Interviewer: What surface of the target does this binder cover?

Designer: The target is CasE, also called Cas6 or Cse3, a type I-E CRISPR-associated protein from Escherichia coli. The binder covers a loop and strand near its N-terminus, one face of a helix, and the C-terminal segment. Nothing here is measured: both the structures and the outcomes come from computational prediction.

Interviewer: The target sequence is: MLISESAWEEMTCLFAPSLYFRLRANPIKTILDNQKRLDSKGNIKRCRVPLIKEAEQIAWLQRKLGNAARVEDVHPISERPQYFSGDGKSGKIQTVCFEGVITINDAPALIDLVQQGIGPAKSMGCGLLSLAPL

The starting design, a minibinder of 92 residues, is: DLKEEEKRDLEEFFDFLIRNASSEEEKRVFEEFLEQFQEKFEDYEPGFGNFWVFKSEDGSAILLFISHGPNVIFIIAFDNGKVMVFRLRFRQ

In silico complex, binder last:
């Protein structure tokens, strides 16, 4: 497919584009409370804990992308935990900044993820997928 | 004026899509994307990164505009499963 040479040095129709990506995220898993304390409905409380190992963080990322994209290359950079308190709440958020390359498998699915955000802690600046051309 | 030159070049790409649309439905979708691009263009930053998502009015298609410096990628996905991907580069 060709377009005007006046503006464009090259044009390529692609089938599975690869893109640079960046994502600050809060990779977590849910576990049952170690002391088996109960919630108001009588179920064992659930706790969210950060994923610390790089392999688990990368696996988390791939699960969140699902069929939308495949991670081809990724460098997770764990950040210092951020502690917060306010409105009678306090907590700790462990963030990871992912940088690398993804290949798109399902563009509509990827676009939905871009618009929804990926993972928890969106109000704390996590989950916004950034893309750039190779 | 680089910003206006790049605007014209990107609009020519949308005109190319419109001319080469495979159906009247595709043509209307591309025309809608051009309008959204023109409204958003005030935010365009030549030489920096731009990352925009547009949806057609009936929700049948989505366009992803990704640029950094001279490099541009358009991804256009339709609800019938058709996907178009263009990698383009401004003349230096």
């Amino acid at each position: 497919m060709l377009i005007s040479e006046s503006a464009w040095e090259e044009m390529t129709c692609l089938f599975a584009p690869s893109l640079y990506f960046r994502l600050r995220a809060n990779p977590i898993k849910t576990i049952l409370d170690n002391q088996k304390r109960l919630d108001s409905k009588g179920n064992i409380k659930r706790c969210r804990v950060p994923l610390i190992k790089e392999a688990e963080q990368i696996a988390w990322l791939q699960r969140k992308l699902g069929n939308a994209a495949r991670v081809e290359d990724v460098h997770p950079i764990s950040e210092r935990p951020q502690y917060f308190s306010g409105d009678g709440k306090s907590g700790k958020i462990q963030t990871v900044c992912f940088e690398g390359v993804i290949t798109i498998n399902d563009a509509p699915a990827l676009i939905d993820l871009v618009q929804q955000g990926i993972g928890p802690a969106k109000s704390m600046g996590c989950g916004l997928l950034s893309l750039a051309p190779l | 004026d680089l910003k206006e030159e790049e605007k014209r070049d990107l609009e020519e790409f949308f005109d190319f899509l419109i001319r080469n649309a495979s159906s009247e439905e595709e043509k209307r979708v591309f025309e809608e994307f051009l309008e959204q691009f023109q409204e958003k263009f005030e935010d365009y930053e030549p030489g920096f990164g731009n990352f925009w998502v547009f949806k057609s009015e009936d929700g049948s298609a989505i366009l992803l505009f990704i640029s950094h410096g001279p490099n541009v990628i358009f991804i256009i996905a339709f609800d019938n499963g058709k996907v178009m991907v263009f990698r383009l580069r401004f003349r230096q």

Each variant is compared with the best design so far, the reference. What does V85Q, in the binder's fourth strand, do?

Designer: It is predicted to destabilize the complex. V85 pairs its backbone with target L14 and rests its side chain against L14 and P17. With glutamine, the model cannot place the binder reliably, perhaps because a longer, polar side chain suits this nonpolar spot poorly.

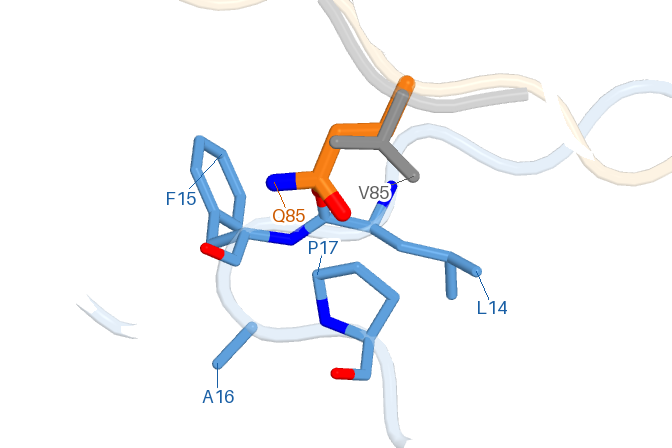
V85Q is shown with the old side chain in gray, the new one in orange, and target L14, F15, A16 and P17 in blue. Only one of the repeated predictions is pictured each time, with dashes for its possible hydrogen bonds; the text counts only contacts that most of the models share.

Interviewer: And F90L, farther along that strand?

Designer: This variant is superior by the score and becomes the reference. F90 lies against target W8, whereas leucine only grazes A7, W8 and E9. Binder L10 also loses its contact with W8, and binder R89 its packing against E9, so the contacts do not explain the gain.

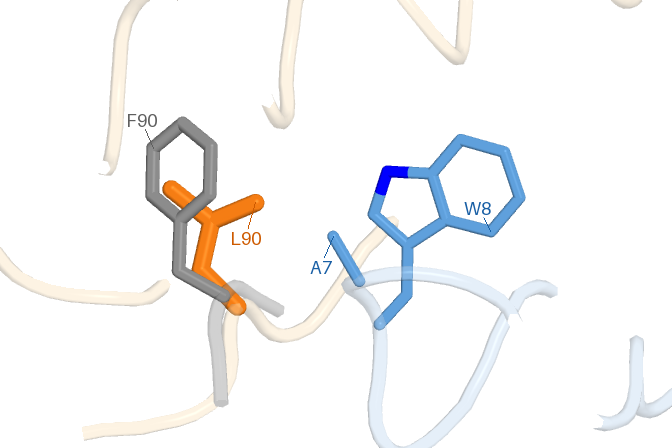
F90L is shown beside target A7 and W8.

Interviewer: How does D9K, in the binder's first helix, fare?

Designer: It is far less likely to bind, by the model. Binder D9 touches target A7, and the lysine variant has no dependable placement. The longer side chain or its positive charge could be responsible.

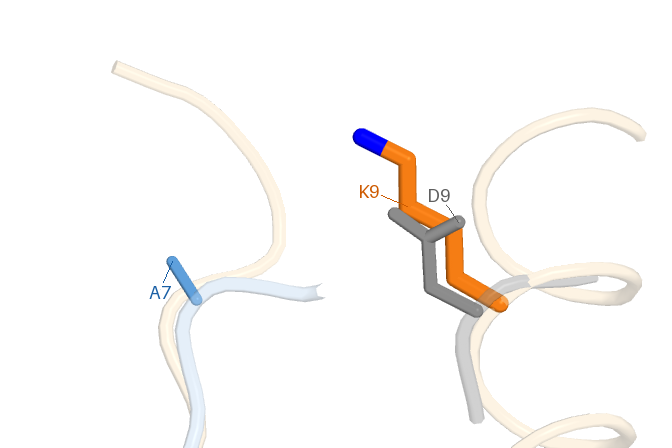
D9K is shown next to target A7.

Interviewer: What about F51R, in the first strand?

Designer: The mutation is predicted to diminish binding sharply. F51 sits against target V114, S130 and L131. With arginine the binding mode is uncertain, and one plausible reason is the cost of burying a charge beside valine and leucine.

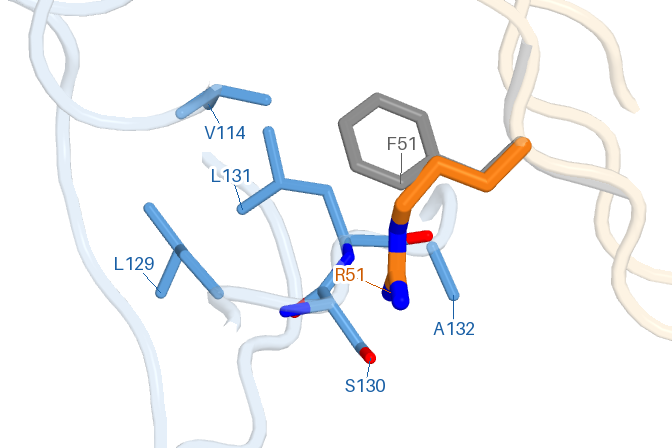
F51R, laid onto the earlier design's pose, is shown with target V114 and L129 through A132.

Interviewer: What happens with I75L, in the third strand?

Designer: By the score, it is far inferior. I75 only brushes target I104 and A107. Leucine makes firmer contact with A107, but binder F86 loses its contact with target M11. Moving the side chain's branch point may disturb packing across the sheet, though the contacts hardly explain so large a drop.

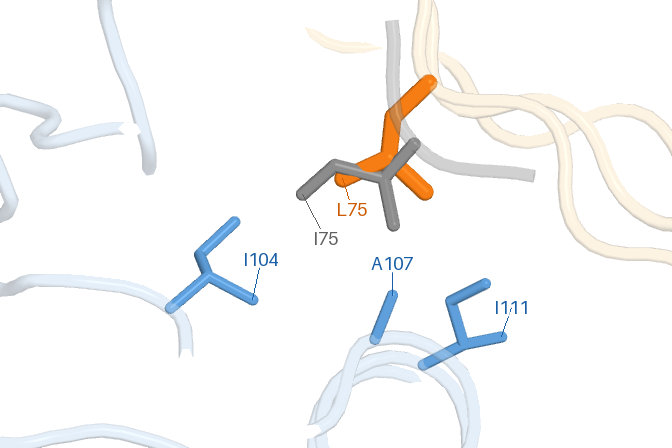
I75L is shown among target I104, A107 and I111.

Interviewer: And F13Y, in the first helix?

Designer: It is predicted to destabilize the complex severely. F13 nestles against target W8 and M11, and the tyrosine variant cannot be positioned with confidence. Tyrosine adds only a hydroxyl, which suggests that this hydrophobic site lacks either room or a hydrogen-bond partner for it.

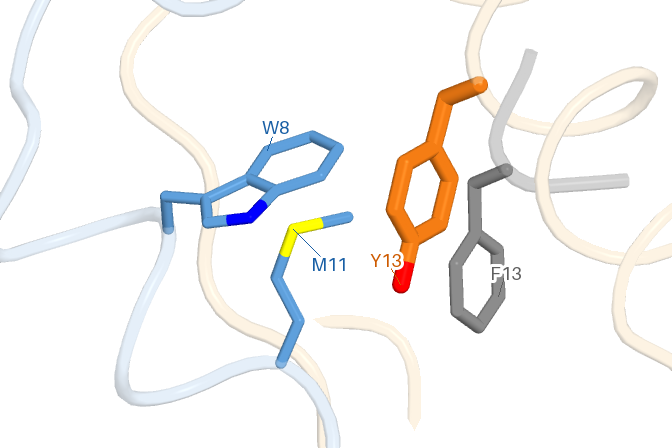
F13Y is shown with target W8 and M11.

Interviewer: What does L88M do in the fourth strand?

Designer: It makes the design much less likely to bind, by the model. L88 meets the same target pair, W8 and M11, while methionine leaves the arrangement of the complex unresolved. Both side chains are nonpolar, so leucine's branched shape and lower flexibility probably matter.

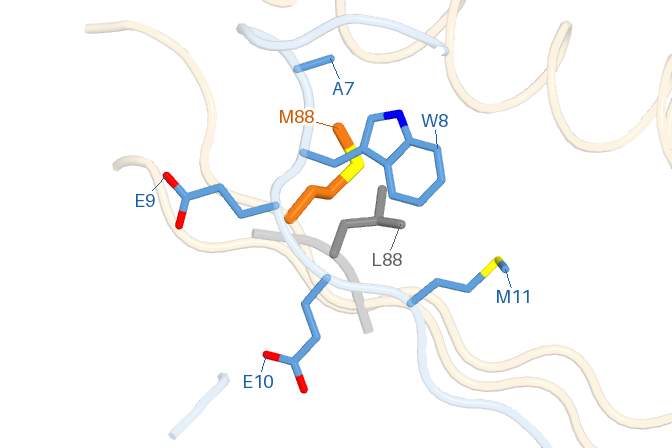
L88M is shown alongside target A7 through M11.

Interviewer: How about I62K, in the second strand?

Designer: This mutation is predicted to boost binding, and it joins F90L in the reference. I62 contacts only I111 on the target helix. Lysine keeps that contact, forms a salt bridge with target D112, and both touches and hydrogen-bonds to Q115. Its hydrocarbon stem seems to stand in for isoleucine while its charged tip reaches the polar neighbours.

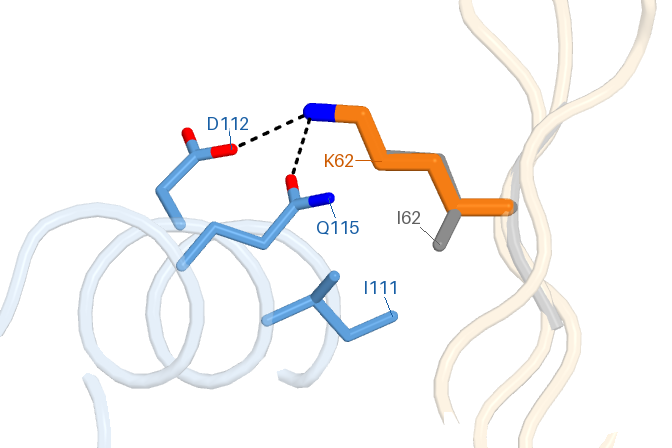
I62K is shown with target I111, D112 and Q115.

Interviewer: What comes of R87E, in the fourth strand?

Designer: A large loss of binding is predicted. R87 pairs its backbone with target T12, leans on L14 and hydrogen-bonds to the backbone of L134. Glutamate merely skims target M11 and P17. The binder shifts, and its D9 and F13 lose their contacts with target A7, W8 and M11. Arginine may help hold the binder in position by linking the two ends of the target chain.

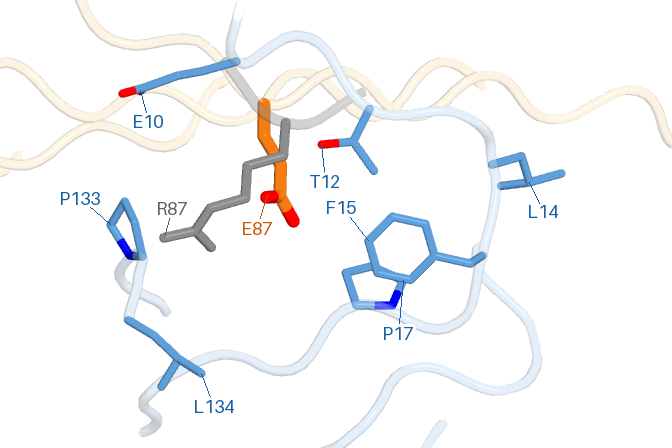
R87E is shown with target residues including T12, L14, P17 and L134.

Interviewer: And R89H, on the same strand?

Designer: The score is about level, so the reference keeps R89. Histidine retains the backbone hydrogen bonds to target E9 and E10 and the packing against E9, but gives up the salt bridge to E9. That bridge apparently contributes little.

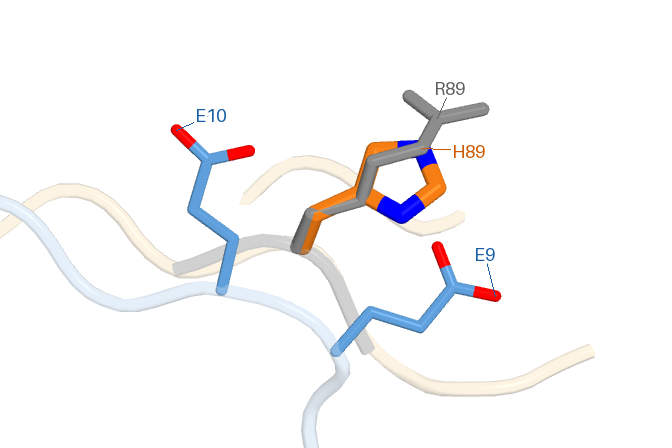
R89H is shown beside target E9 and E10.

Interviewer: Back in the second strand, what does K62E do?

Designer: It is predicted to destabilize the complex greatly. Glutamate still touches target I111, but it loses lysine's contacts with Q115 and puts a negative charge near D112, where the salt bridge was. Repulsion is the likely cause.

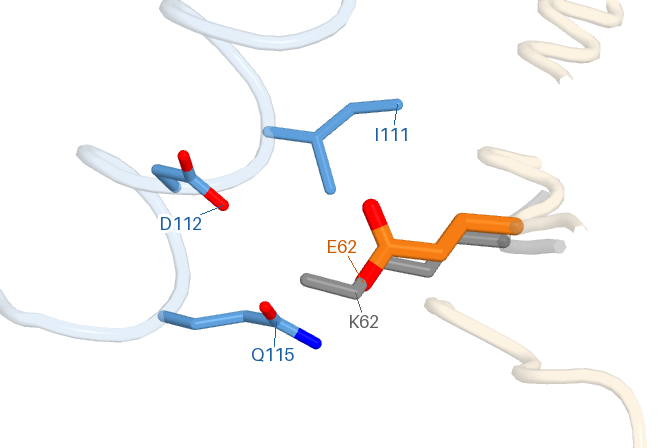
K62E is shown near target I111, D112 and Q115.

Interviewer: How does F16N, in the first helix, compare?

Designer: It is far inferior by the score. F16 covers target I3 and M11, whereas asparagine makes no lasting contact with the target. A small polar amide presumably cannot replace the ring's broad hydrophobic surface.

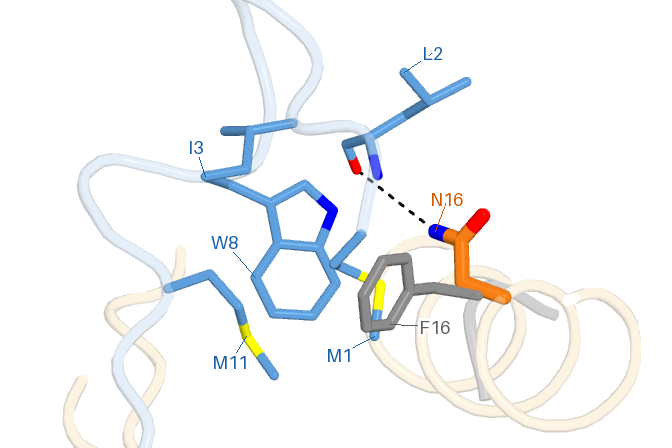
F16N is shown with target M1, L2, I3, W8 and M11.

Interviewer: What about F86T, in the fourth strand?

Designer: By the model, this variant is much less likely to bind. F86 presses against target M11, and with threonine no trustworthy arrangement emerges. Threonine generally suits strands, so the missing aromatic bulk is the more probable explanation.

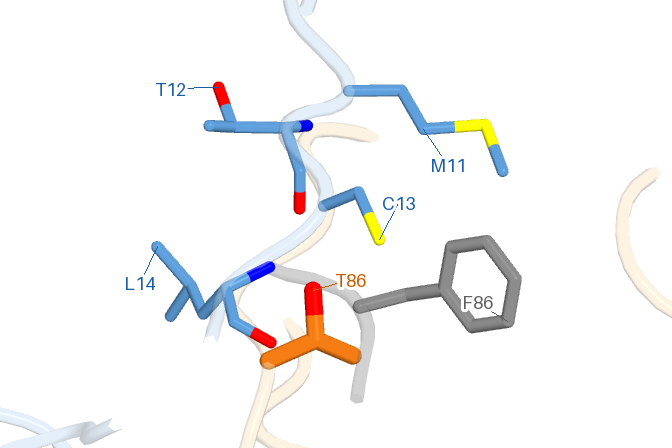
F86T, laid onto the earlier design's pose, is shown with target M11 through L14.

Interviewer: And F51Q, in the first strand?

Designer: It is predicted to stabilize the complex and is carried forward with I62K/F90L. In place of the ring's contacts with target V114, S130 and L131, glutamine hydrogen-bonds to the backbone of L129 and L131. Binder V53 and I75 gain contacts with target I111 and I104, respectively, while binder H68 and V83 lose theirs with P133 and P108. A neutral amide can both donate and accept hydrogen bonds, which may be why it fits where the longer, charged arginine does not.

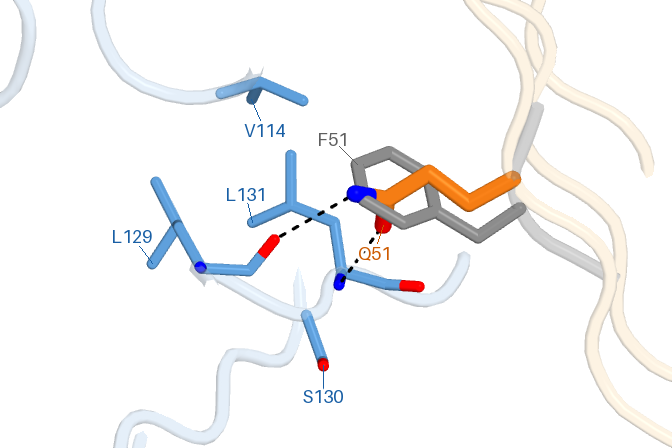
F51Q is shown with target V114, L129, S130 and L131.

Interviewer: What is the effect of V85A, in the fourth strand?

Designer: Predicted binding is essentially unchanged, and V85 stays. Alanine keeps the backbone pairing and packing with target L14 but no longer reaches P17, and binder I75 parts from target I104. Taken with V85Q, this suggests the site accepts a smaller nonpolar group more readily than a longer polar one.

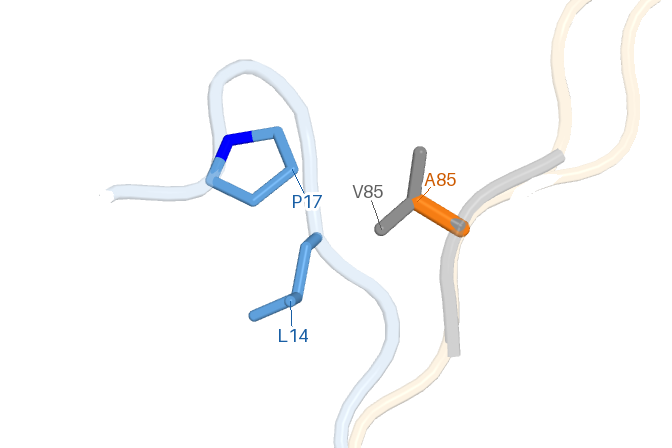
V85A is shown beside target L14 and P17.

Interviewer: And D9A, in the first helix?

Designer: It is about as likely to bind, by the model, and is not adopted. Alanine touches target A7 just as aspartate does. The negative charge therefore looks dispensable, and the D9K result probably reflects something lysine adds.

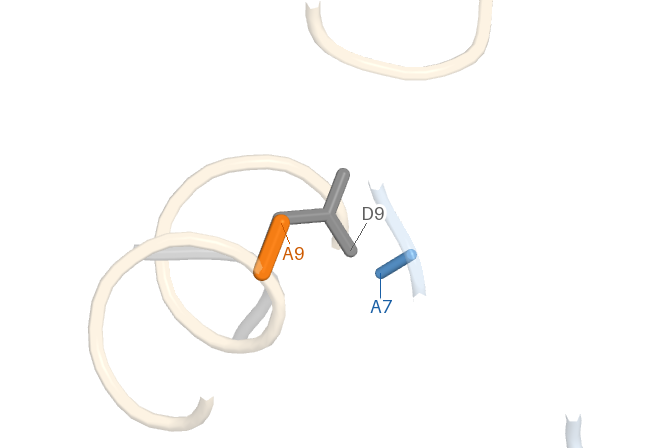
D9A is shown next to target A7.

Interviewer: What does L64Y do in the second strand?

Designer: It is predicted to diminish binding steeply. L64 contacts target I111, and tyrosine reaches V114 and L131 as well. Binder K62 gains a hydrogen bond to target Q115, and binder V83 a contact with P108. However, binder K62, I66 and I75 lose their packing against target I111, L19 and I104, respectively. The larger ring may be wedging its neighbours away from the target.

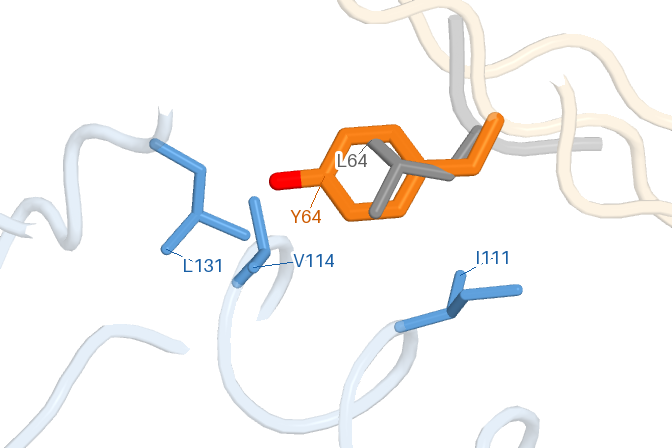
L64Y is shown among target I111, V114 and L131.

Interviewer: How does K62T, on that strand, turn out?

Designer: It is comparable by the score, so the reference retains lysine. Threonine keeps the contact with target I111 without the salt bridge to D112. Binder V53, I75 and L88 lose contacts with target I111, I104 and W8, but binder K55 gains a hydrogen bond to Q115, which may compensate. A positive charge at position 62 does not appear essential.

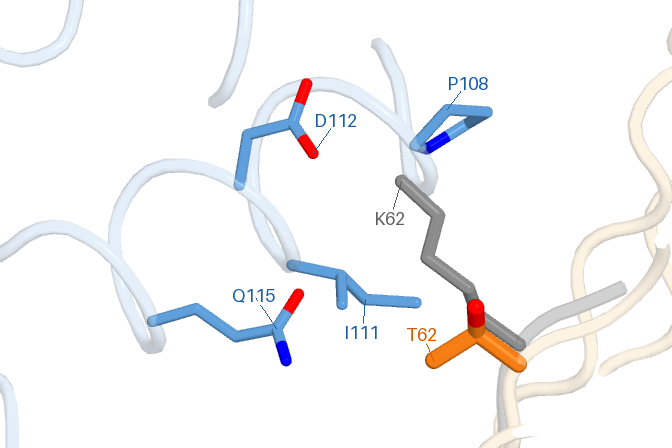
K62T is shown with target P108, I111, D112 and Q115.

Interviewer: What about I66Y, also in the second strand?

Designer: The complex is predicted to be strongly destabilized. I66 fits among target L19, L131, A132 and P133. Tyrosine instead meets target V114 and L128 and hydrogen-bonds to the backbone of L129, as the binder shifts. Binder F48 and H68 pick up contacts with target L128, but binder Q51 trades its backbone hydrogen bonds for packing against Q115, and binder V53 leaves I111. The ring is probably too large for the original site.

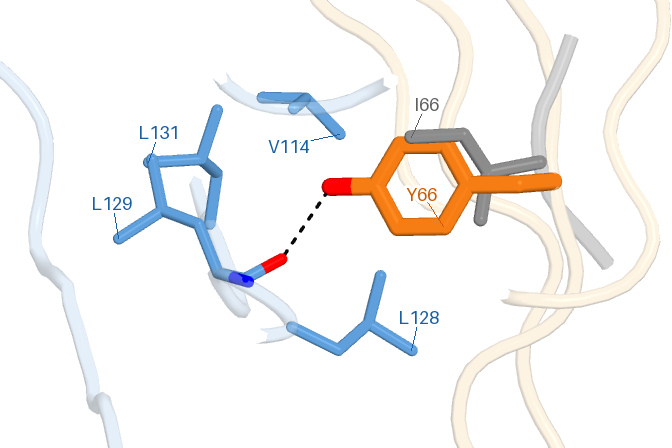
I66Y is shown with target V114, L128, L129 and L131, with the old binder laid onto the new pose.

Interviewer: Which design is best overall?

Designer: The one carrying F51Q/I62K/F90L, which is far superior to the start by the score. Its interface is predicted with confidence, and its sequence is: DLKEEEKRDLEEFFDFLIRNASSEEEKRVFEEFLEQFQEKFEDYEPGFGNQWVFKSEDGSAKLLFISHGPNVIFIIAFDNGKVMVFRLRLRQ

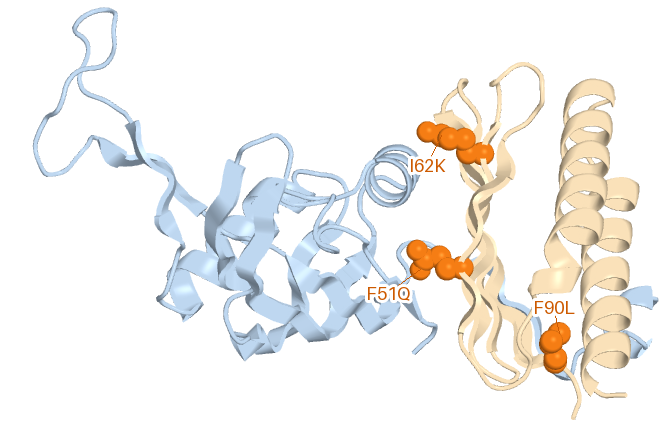
The final complex is shown with the target in pale blue, the binder in pale orange, and the side chains of F51Q/I62K/F90L as orange spheres.

Interviewer: What does this target want from a binder?

Designer: The predictions favor a strand that pairs its backbone, through binder positions 85, 87 and 89, with the target's stretch from E9 to L14. Valine or alanine serves at 85, arginine is strongly preferred to glutamate at 87, and either arginine or histidine suits 89. At 90, leucine is favored over phenylalanine, for reasons the contacts leave open.

Beside that strand, they favor closely fitted hydrophobic side chains, binder F13, F16, F86 and L88, over the patch formed by target I3, W8 and M11. Binder L64 and I75 facing target I111 and I104, and binder I66 against the target's C-terminal segment, look similarly sensitive to shape. Polar groups are favored where they have partners: glutamine at 51 for the backbone of target L129 and L131, and lysine at 62 beside target D112, with threonine doing about as well there.

The predictions argue against a negative charge at binder positions 62 or 87, arginine at 51, lysine at 9 and glutamine at 85. They also disfavor tyrosine at 13, 64 or 66 and small polar residues at 16 or 86. Even exchanges as conservative as I75L and L88M carry a large predicted cost, so a nonpolar side chain needs the fitting shape as well.